Binder edits against an HTH arsR-type domain

Target, an HTH arsR-type domain-containing protein from Propionibacteriales: MPRIIRPDPVPPMSVTIATRVFASEVLVGLIRYYGQNPGSQTEAAAALDLTTQLVSSNTRLLIDAGVVVEQEKGSGRRGGKYAVDKQRVRELADALLRYSLGE

Starting binder, a 63-residue minibinder: MDEEAKEGIKDVASIAKFMPDAEGSLAENLYEDFLEDGYSPEEIKEYVALFIKLYRAERARLS

Backbone model:
């Protein structure tokens, strides 16, 4: 039953989301990959030399945050065309930077 | 239990290092993945249980 201890006052929701989607090299790598190469989860797994389950799980996290979108349906969940909402990524990165700098 | 599936579960459980509140979302996603891969519901229950165990163990190490 994990629970994060949060600052008081709590950061804006966008900052919290940003700390999640930029939390690891795998997440950032997938954002970069789908941003440059919209395509399937299977293609991403092969290109990044990651397991299918890891790509699928991290892609789900990025979709939940609005960073990745499925532009086209494909064969199964992992065969669709996944792409990055670049405006959303910029919005989250900007929110994180402004908050960190006290702006 | 399939060794490849176990490795994938360990990889996903390591997300607990950065995502303390993603257990439910990740468990559901793993269930859907294994279903798409053709595993039986009984096999999937076993794999999801392993994921939850490992995810929670990873969180316990961080506390």
């Amino acid at each position: 039953m994990p629970r994060i201890i949060r600052p008081d006052p709590v950061p804006p929701m966008s900052v919290t989301i940003a700390t999640r989607v930029f939390a690891s090299e795998v997440l950032v790598g997938l954002i970069r990959y789908y941003g440059q190469n919209p395509g399937s989860q299977t293609e991403a797994a092969a290109a990044l030399d990651l397991t299918t389950q890891l790509v699928s799980s991290n892609t789900r996290l990025l979709i939940d945050a609005g960073v990745v979108v499925e532009q086209e349906k494909g064969s199964g969940r992992r065969g669709g065309k996944y792409a990055v909402d670049k405006q959303r990524v910029r919005e989250l990165a900007d929110a994180l930077l402004r908050y960190s700098l006290g702006e | 239990m399939d060794e490849e599936a176990k490795e994938g579960i360990k990889d996903v459980a390591s997300i607990a290092k950065f995502m303390p509140d993603a257990e439910g979302s990740l468990a559901e996603n793993l269930y859907e993945d294994f279903l798409e891969d053709g595993y039986s519901p009984e096999e999937i229950k076993e794999y999801v249980a392993l994921f939850i165990k490992l995810y929670r163990a990873e969180r316990a190490r961080l506390s």

The site spans the target's helical residues R20, A23, L27, Q53, L54, S56, S57, N58, R60, L61, D64, R77 and R78, along with loop residues R3, I4, R6, T51 and G76. The binder meets it mainly with helix 1, helix 2 and the loop between them. Every structure and binding outcome here comes from prediction, and none from measurement. Each round edits the current lead, initially the starting binder, and is compared with it.

Round 1. Binder D11, in helix 1, packs against target L54. What does D11E do? Result: Predicted affinity falls, and the edit is dropped. E11 only grazes target T51 and L54. Binder P20 gains contact with target R20, but binder I15 leaves target L61 and binder F18 leaves target A23 and S24. Since the charge is unchanged, the longer side chain may be unsettling the packing of helix 1.

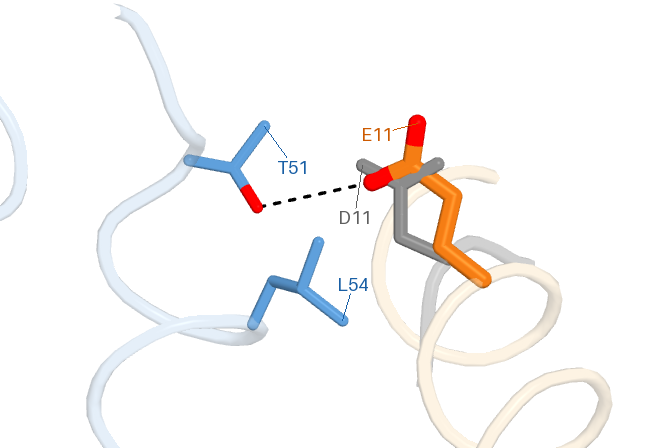
D11E beside target T51 and L54, with the old side chain gray, the new one orange and target residues blue. Dashes in these pictures mark polar contacts in a single prediction; the text counts only contacts that most of the models share.

Round 2. Binder R59, in helix 3, rests on target P2. How does R59N fare? Result: The variant ranks far lower and has no reliable placement on the target, so the starting binder remains the lead. Asparagine is shorter and less suited to a helix than arginine, which may matter, but the contact with P2 hardly explains so large a loss.

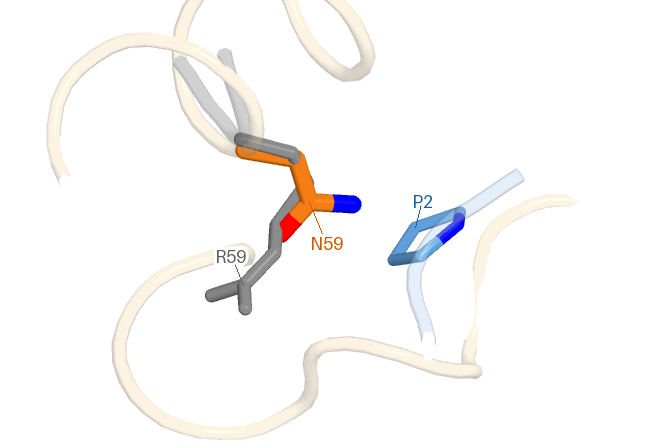
R59N near target P2, overlaid on the lead's pose.

Round 3. In binder helix 1, A5 and S14 have no lasting target contact, while G8 brushes target T51 and Q53. Binder loop residue M19 packs against target R20 and L61. What follows from A5S + G8D + S14E + M19H? Result: Predicted affinity rises, and all four edits enter the current lead. D8 hydrogen-bonds to target T51 and packs against T51 and Q53. H19 keeps methionine's packing partners and adds a hydrogen bond to the target's R20 backbone. S5 and E14 make no lasting contact, while binder V12, I15 and F18 adjust their packing. The new polar contacts or the added negative charge may help, but this round cannot single out an edit.

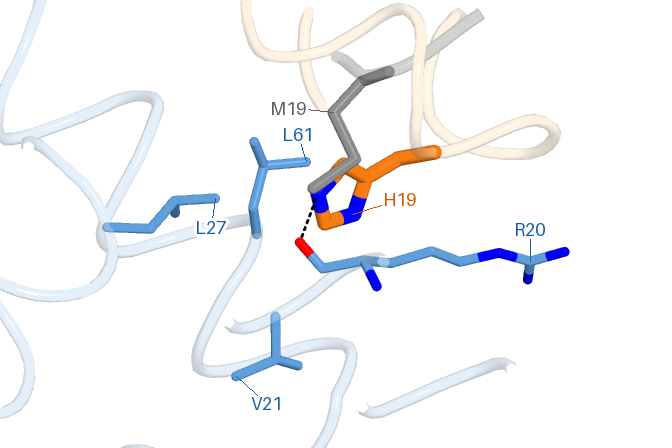
M19H among target R20, V21, L27 and L61.

Round 4. In the current lead, binder E36 in helix 2 forms a salt bridge with target R78. What is the effect of E36D? Result: Predicted affinity is essentially unchanged, and the lead keeps E36. The shorter aspartate holds no steady contact with the target, which suggests that this salt bridge contributes little.

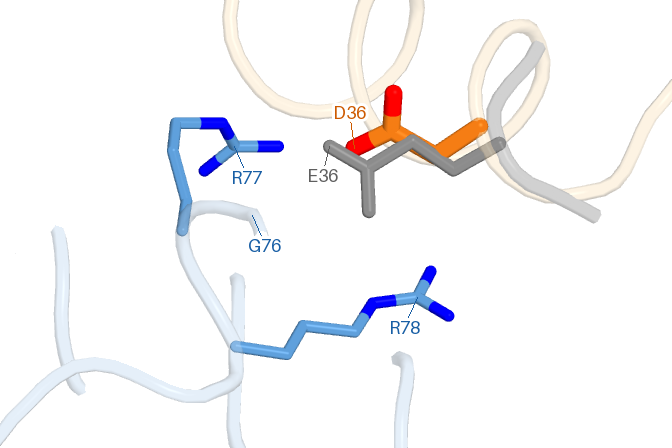
E36D beside target G76, R77 and R78.

Round 5. Binder P20, in the loop after helix 1, lies against target I4 and R20. What happens with P20A? Result: The edit is predicted to destabilize the complex greatly, leaving no dependable pose, and P20 stays. Proline offers a nonpolar ring and restricts the backbone, so alanine probably sacrifices both packing and loop shape.

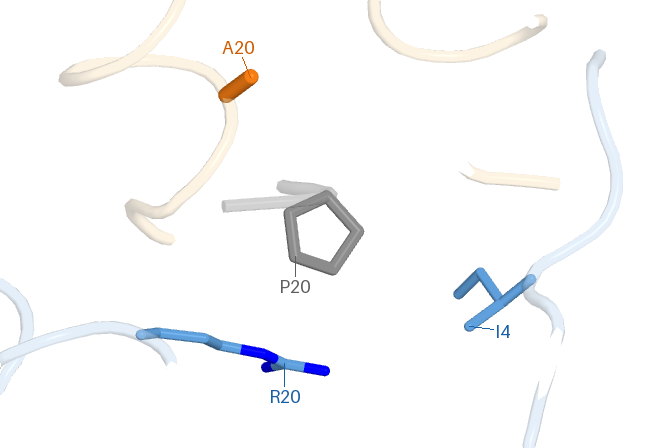
P20A near target I4 and R20, shown in the lead's pose.

Round 6. Binder I15 in helix 1 packs against target S24, V26, L27 and N58. Binder N29 in helix 2 hydrogen-bonds to target S56 and R77 and leans on R60. Toward the binder's C-terminus, R59 touches target P2 and S63 touches target R3. How does I15Q + N29K + R59M + S63D compare? Result: Predicted affinity decreases sharply, the binding pose is uncertain, and nothing is kept. Glutamine brings polarity to a partly nonpolar patch, and lysine puts positive charge near target arginines. Either could hurt, though neither is tested alone.

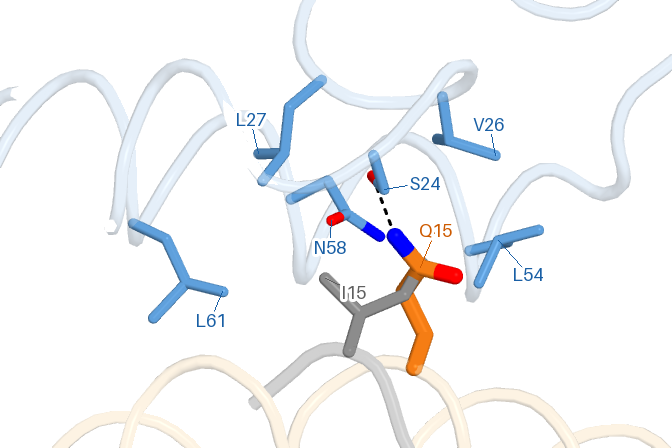
I15Q with target S24, V26, L27, L54, N58 and L61.

Round 7. Binder K10, in helix 1, has no consistent contact with the target. What does K10E do? Result: Predicted affinity increases, and this variant becomes the current lead. E10 makes no steady contact either. Binder V12 trades target L54 for Q53, and binder D8 loses its hydrogen bond and packing with target T51. These shifts do not explain the gain. Reversing the charge may suit the arginine-rich site at a distance, or may alter interactions within the binder.

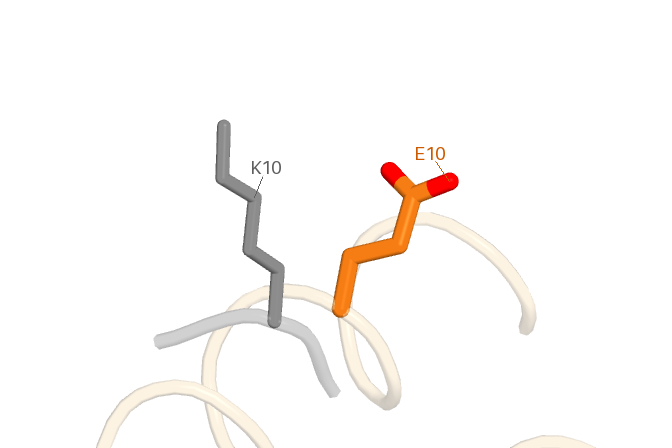
K10E, with no target residue close enough to be drawn.

Round 8. In the binder's loop, H19 packs against target R20 and L61, P20 meets target I4 and R20, and D21 skims target R6 and R20. Binder L30 in helix 2 lightly touches target Q53 and S57. What comes of H19A + P20A + D21W + L30I? Result: This combination ranks much lower, cannot be placed with confidence, and is discarded. P20A was damaging alone in round 5 and might suffice here, although the other edits may add to the loss.

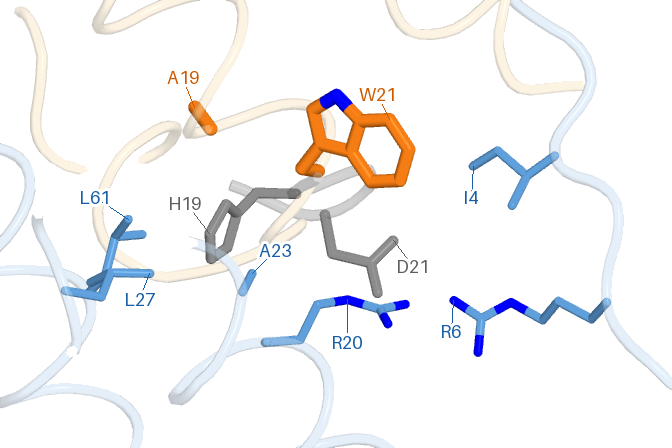
D21W and H19A overlaid on the lead's pose, near target I4, R6, R20 and L61.

Round 9. Binder H19 sits against target R20 and L61. What happens when H19M restores the starting residue? Result: Predicted affinity falls steeply, with no trustworthy pose, so H19 is retained. This isolates histidine as important in the current lead, even though the starting binder docks with methionine. Its compact, polar ring may fit beside the target's R20 backbone better than a flexible nonpolar chain does.

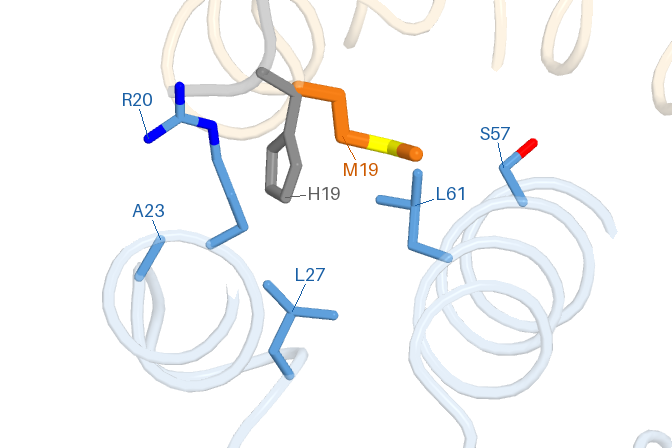
H19M in the lead's pose, among target R20, A23, L27, S57 and L61.

Round 10. Binder H19 contacts target R20 and L61, and binder D21 grazes target R6 and R20. Binder E32 in helix 2 packs against target R77, while the terminal binder S63 brushes target R3. How does H19I + D21W + E32D + S63E fare? Result: The set is predicted to destabilize the complex severely and is dropped. No clear pose emerges. Losing histidine is a plausible cause given round 9, but swapping an acid near arginines for bulky tryptophan could also contribute.

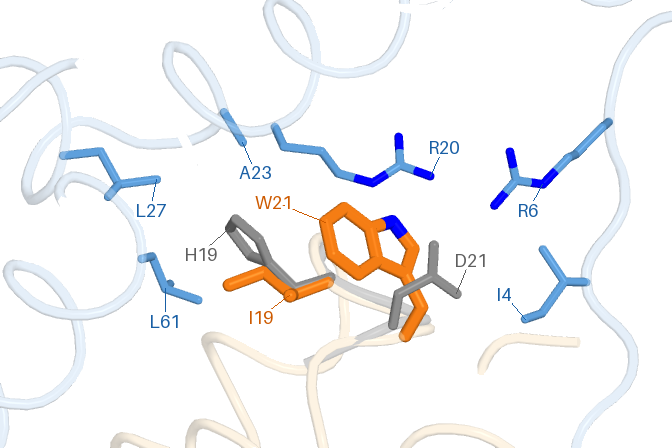
H19I and D21W laid onto the lead's pose, near target I4, R6, R20 and L61.

Round 11. Binder F18 in helix 1 packs against target A23, and binder D21 lies at the edge of target R6 and R20. Binder S25 in helix 2 hydrogen-bonds to target D64, whereas binder R56 in helix 3 has no steady partner on the target. What does F18Y + D21G + S25D + R56E do? Result: Predicted affinity decreases greatly, and the lead stands. Y18 only brushes target R20, G21 and E56 have no lasting contact, and D25 lies close to the like charge of target D64. Binder I15 gains target L54, while binder V12 loses target Q53. Repulsion in place of a hydrogen bond is a likely contributor, though the edits are not separated.

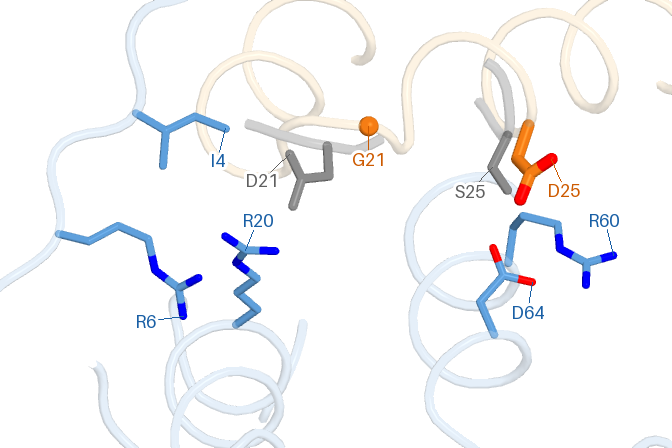
S25D and D21G with target I4, R6, R20, R60 and D64.

Round 12. Binder D11 grazes target L54, and binder L30 grazes target Q53 and S57. Binder E36 now packs against target G76 and hydrogen-bonds to the target's R77 backbone, while binder R56 has no steady contact. What is the effect of D11L + L30I + E36D + R56K? Result: The variant ranks far lower, lacks a convincing pose, and is set aside. E36D was neutral in an earlier lead, so suspicion leans toward the lost charge at binder position 11 or a branched isoleucine in helix 2. The contacts cannot settle it.

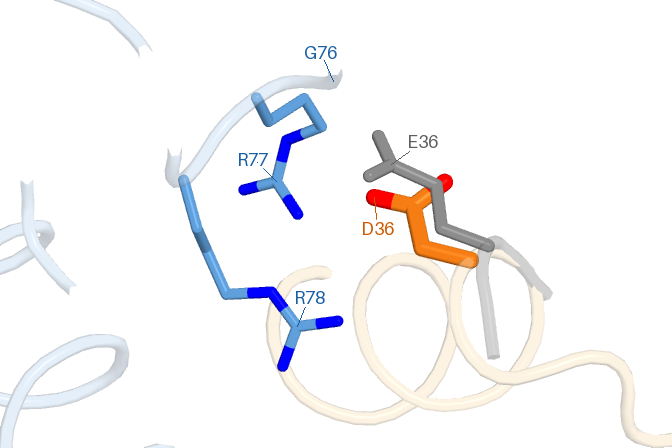
E36D near target G76, R77 and R78, overlaid on the lead's pose.

Round 13. Binder I15 now packs against target L61, and binder F18 against target A23. Binder S25 hydrogen-bonds to target D64, and binder R56 makes no lasting contact. How does I15N + F18D + S25R + R56F compare? Result: Predicted affinity drops a long way, the placement is unreliable, and none of the edits survives. Arginine could in principle pair with target D64, but turning the hydrophobic residues of helix 1 polar probably removes important packing. Individual effects remain unknown.

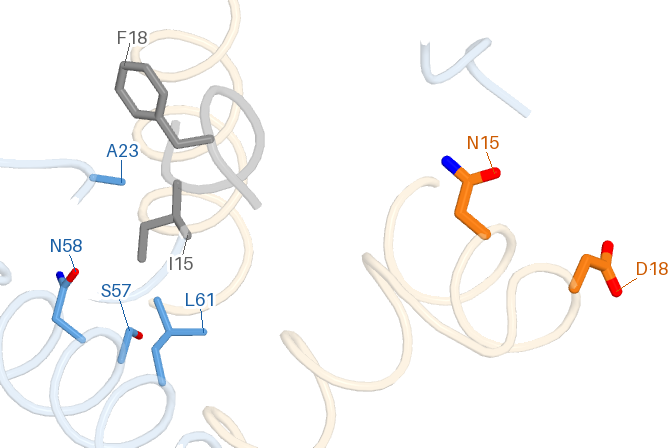
I15N and F18D in the lead's pose, beside target A23, S57, N58 and L61.

Round 14. In binder helix 1, D8 packs against target Q53 and F18 against target A23. In binder helix 3, A60 has no steady contact and L62 just reaches target R3. What follows from D8A + F18L + A60V + L62K? Result: These edits are predicted to destabilize the complex strongly, and the lead is unchanged. No pose is dependable. Smaller side chains in helix 1 may loosen the packing, and the added positive charge may suit this site poorly, but no single edit can be blamed.

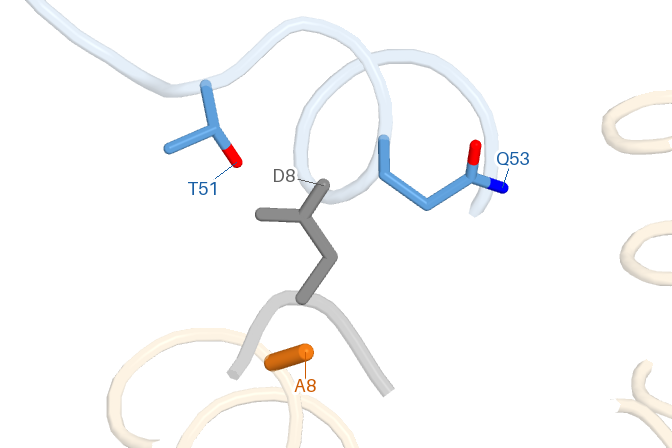
D8A near target T51 and Q53, laid onto the lead's pose.

Round 15. Binder D33, in helix 2, hydrogen-bonds to target S56, forms salt bridges with target R77 and R78, and packs against R78. What does D33S do? Result: Predicted affinity falls drastically and the pose becomes uncertain, so D33 stays. Serine can still hydrogen-bond, but it is shorter and uncharged. The carboxylate probably anchors helix 2 to these arginines.

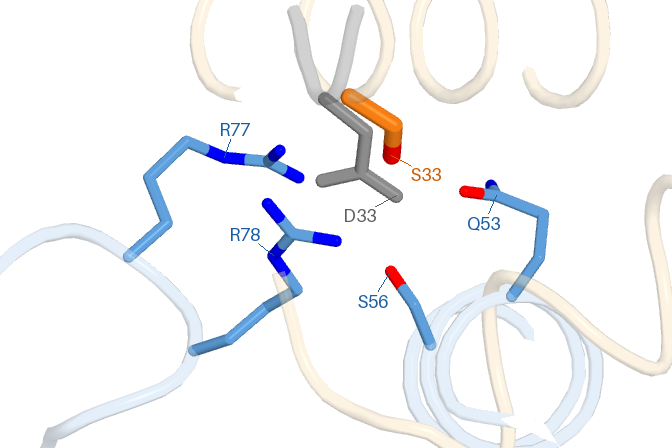
D33S in the lead's pose, with target Q53, S56, R77 and R78.

Round 16. In the current lead, binder R59 in helix 3 only brushes target I4. How does R59L fare? Result: It ranks lower and is not kept. L59 packs against target P2, and binder H19 regains a hydrogen bond to the target's R20 backbone, so the contacts do not explain the decline. As asparagine also fared poorly here, arginine's length or charge may matter, perhaps within the binder itself.

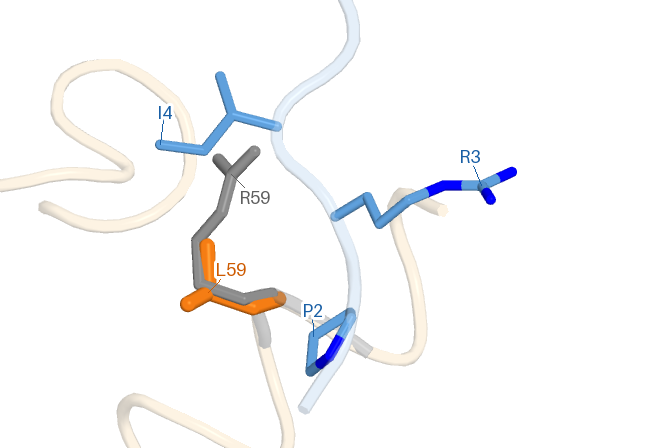
R59L beside target P2, R3 and I4.

The best design is the lead from round 7, carrying A5S + G8D + K10E + S14E + M19H. Its predicted affinity is far higher than that of the starting binder, and its interface is modelled with confidence.

Final binder: MDEESKEDIEDVAEIAKFHPDAEGSLAENLYEDFLEDGYSPEEIKEYVALFIKLYRAERARLS

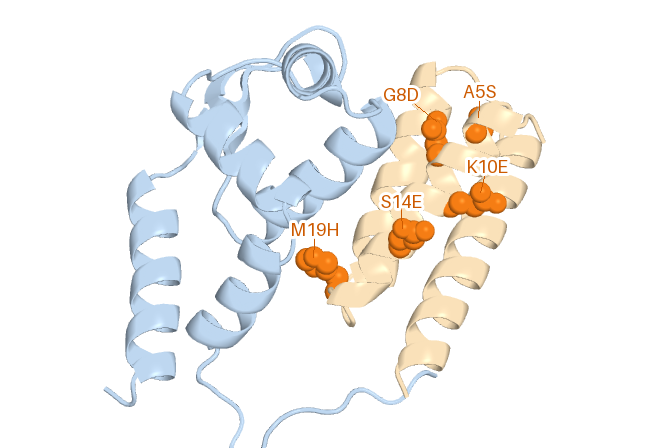
The final complex, with the target pale blue, the binder pale orange and side chains that differ from the start as orange spheres.

For this target, the predictions favor a binder that combines nonpolar packing with well-placed acids. Single edits give the firmest support to binder D33 against target S56, R77 and R78, binder H19 against target R20 and L61, and binder P20 against target I4 and R20. They also favor glutamate over lysine at binder position 10, aspartate over glutamate at 11, and arginine at 59, although these residues touch the target little in the final model. Binder position 36 appears to tolerate either acid.

Other preferences rest on modelled contacts and combined edits, so they are less certain. Hydrophobic binder V12, I15, F18 and L26 cover the surface formed by target A23, Q53, S57 and L61, with binder D8 alongside Q53. Small, neutral hydrogen-bonding side chains suit binder S25, facing target D64, and binder N29, facing target S56 and R77. Binder E32 and D37 meet target R77 and R78, respectively.

The predictions argue against removing the charge at binder position 33 or replacing the loop's histidine and proline. More tentatively, they discourage polar residues at binder positions 15 and 18, an acid facing target D64, and positive charge near the target's arginines.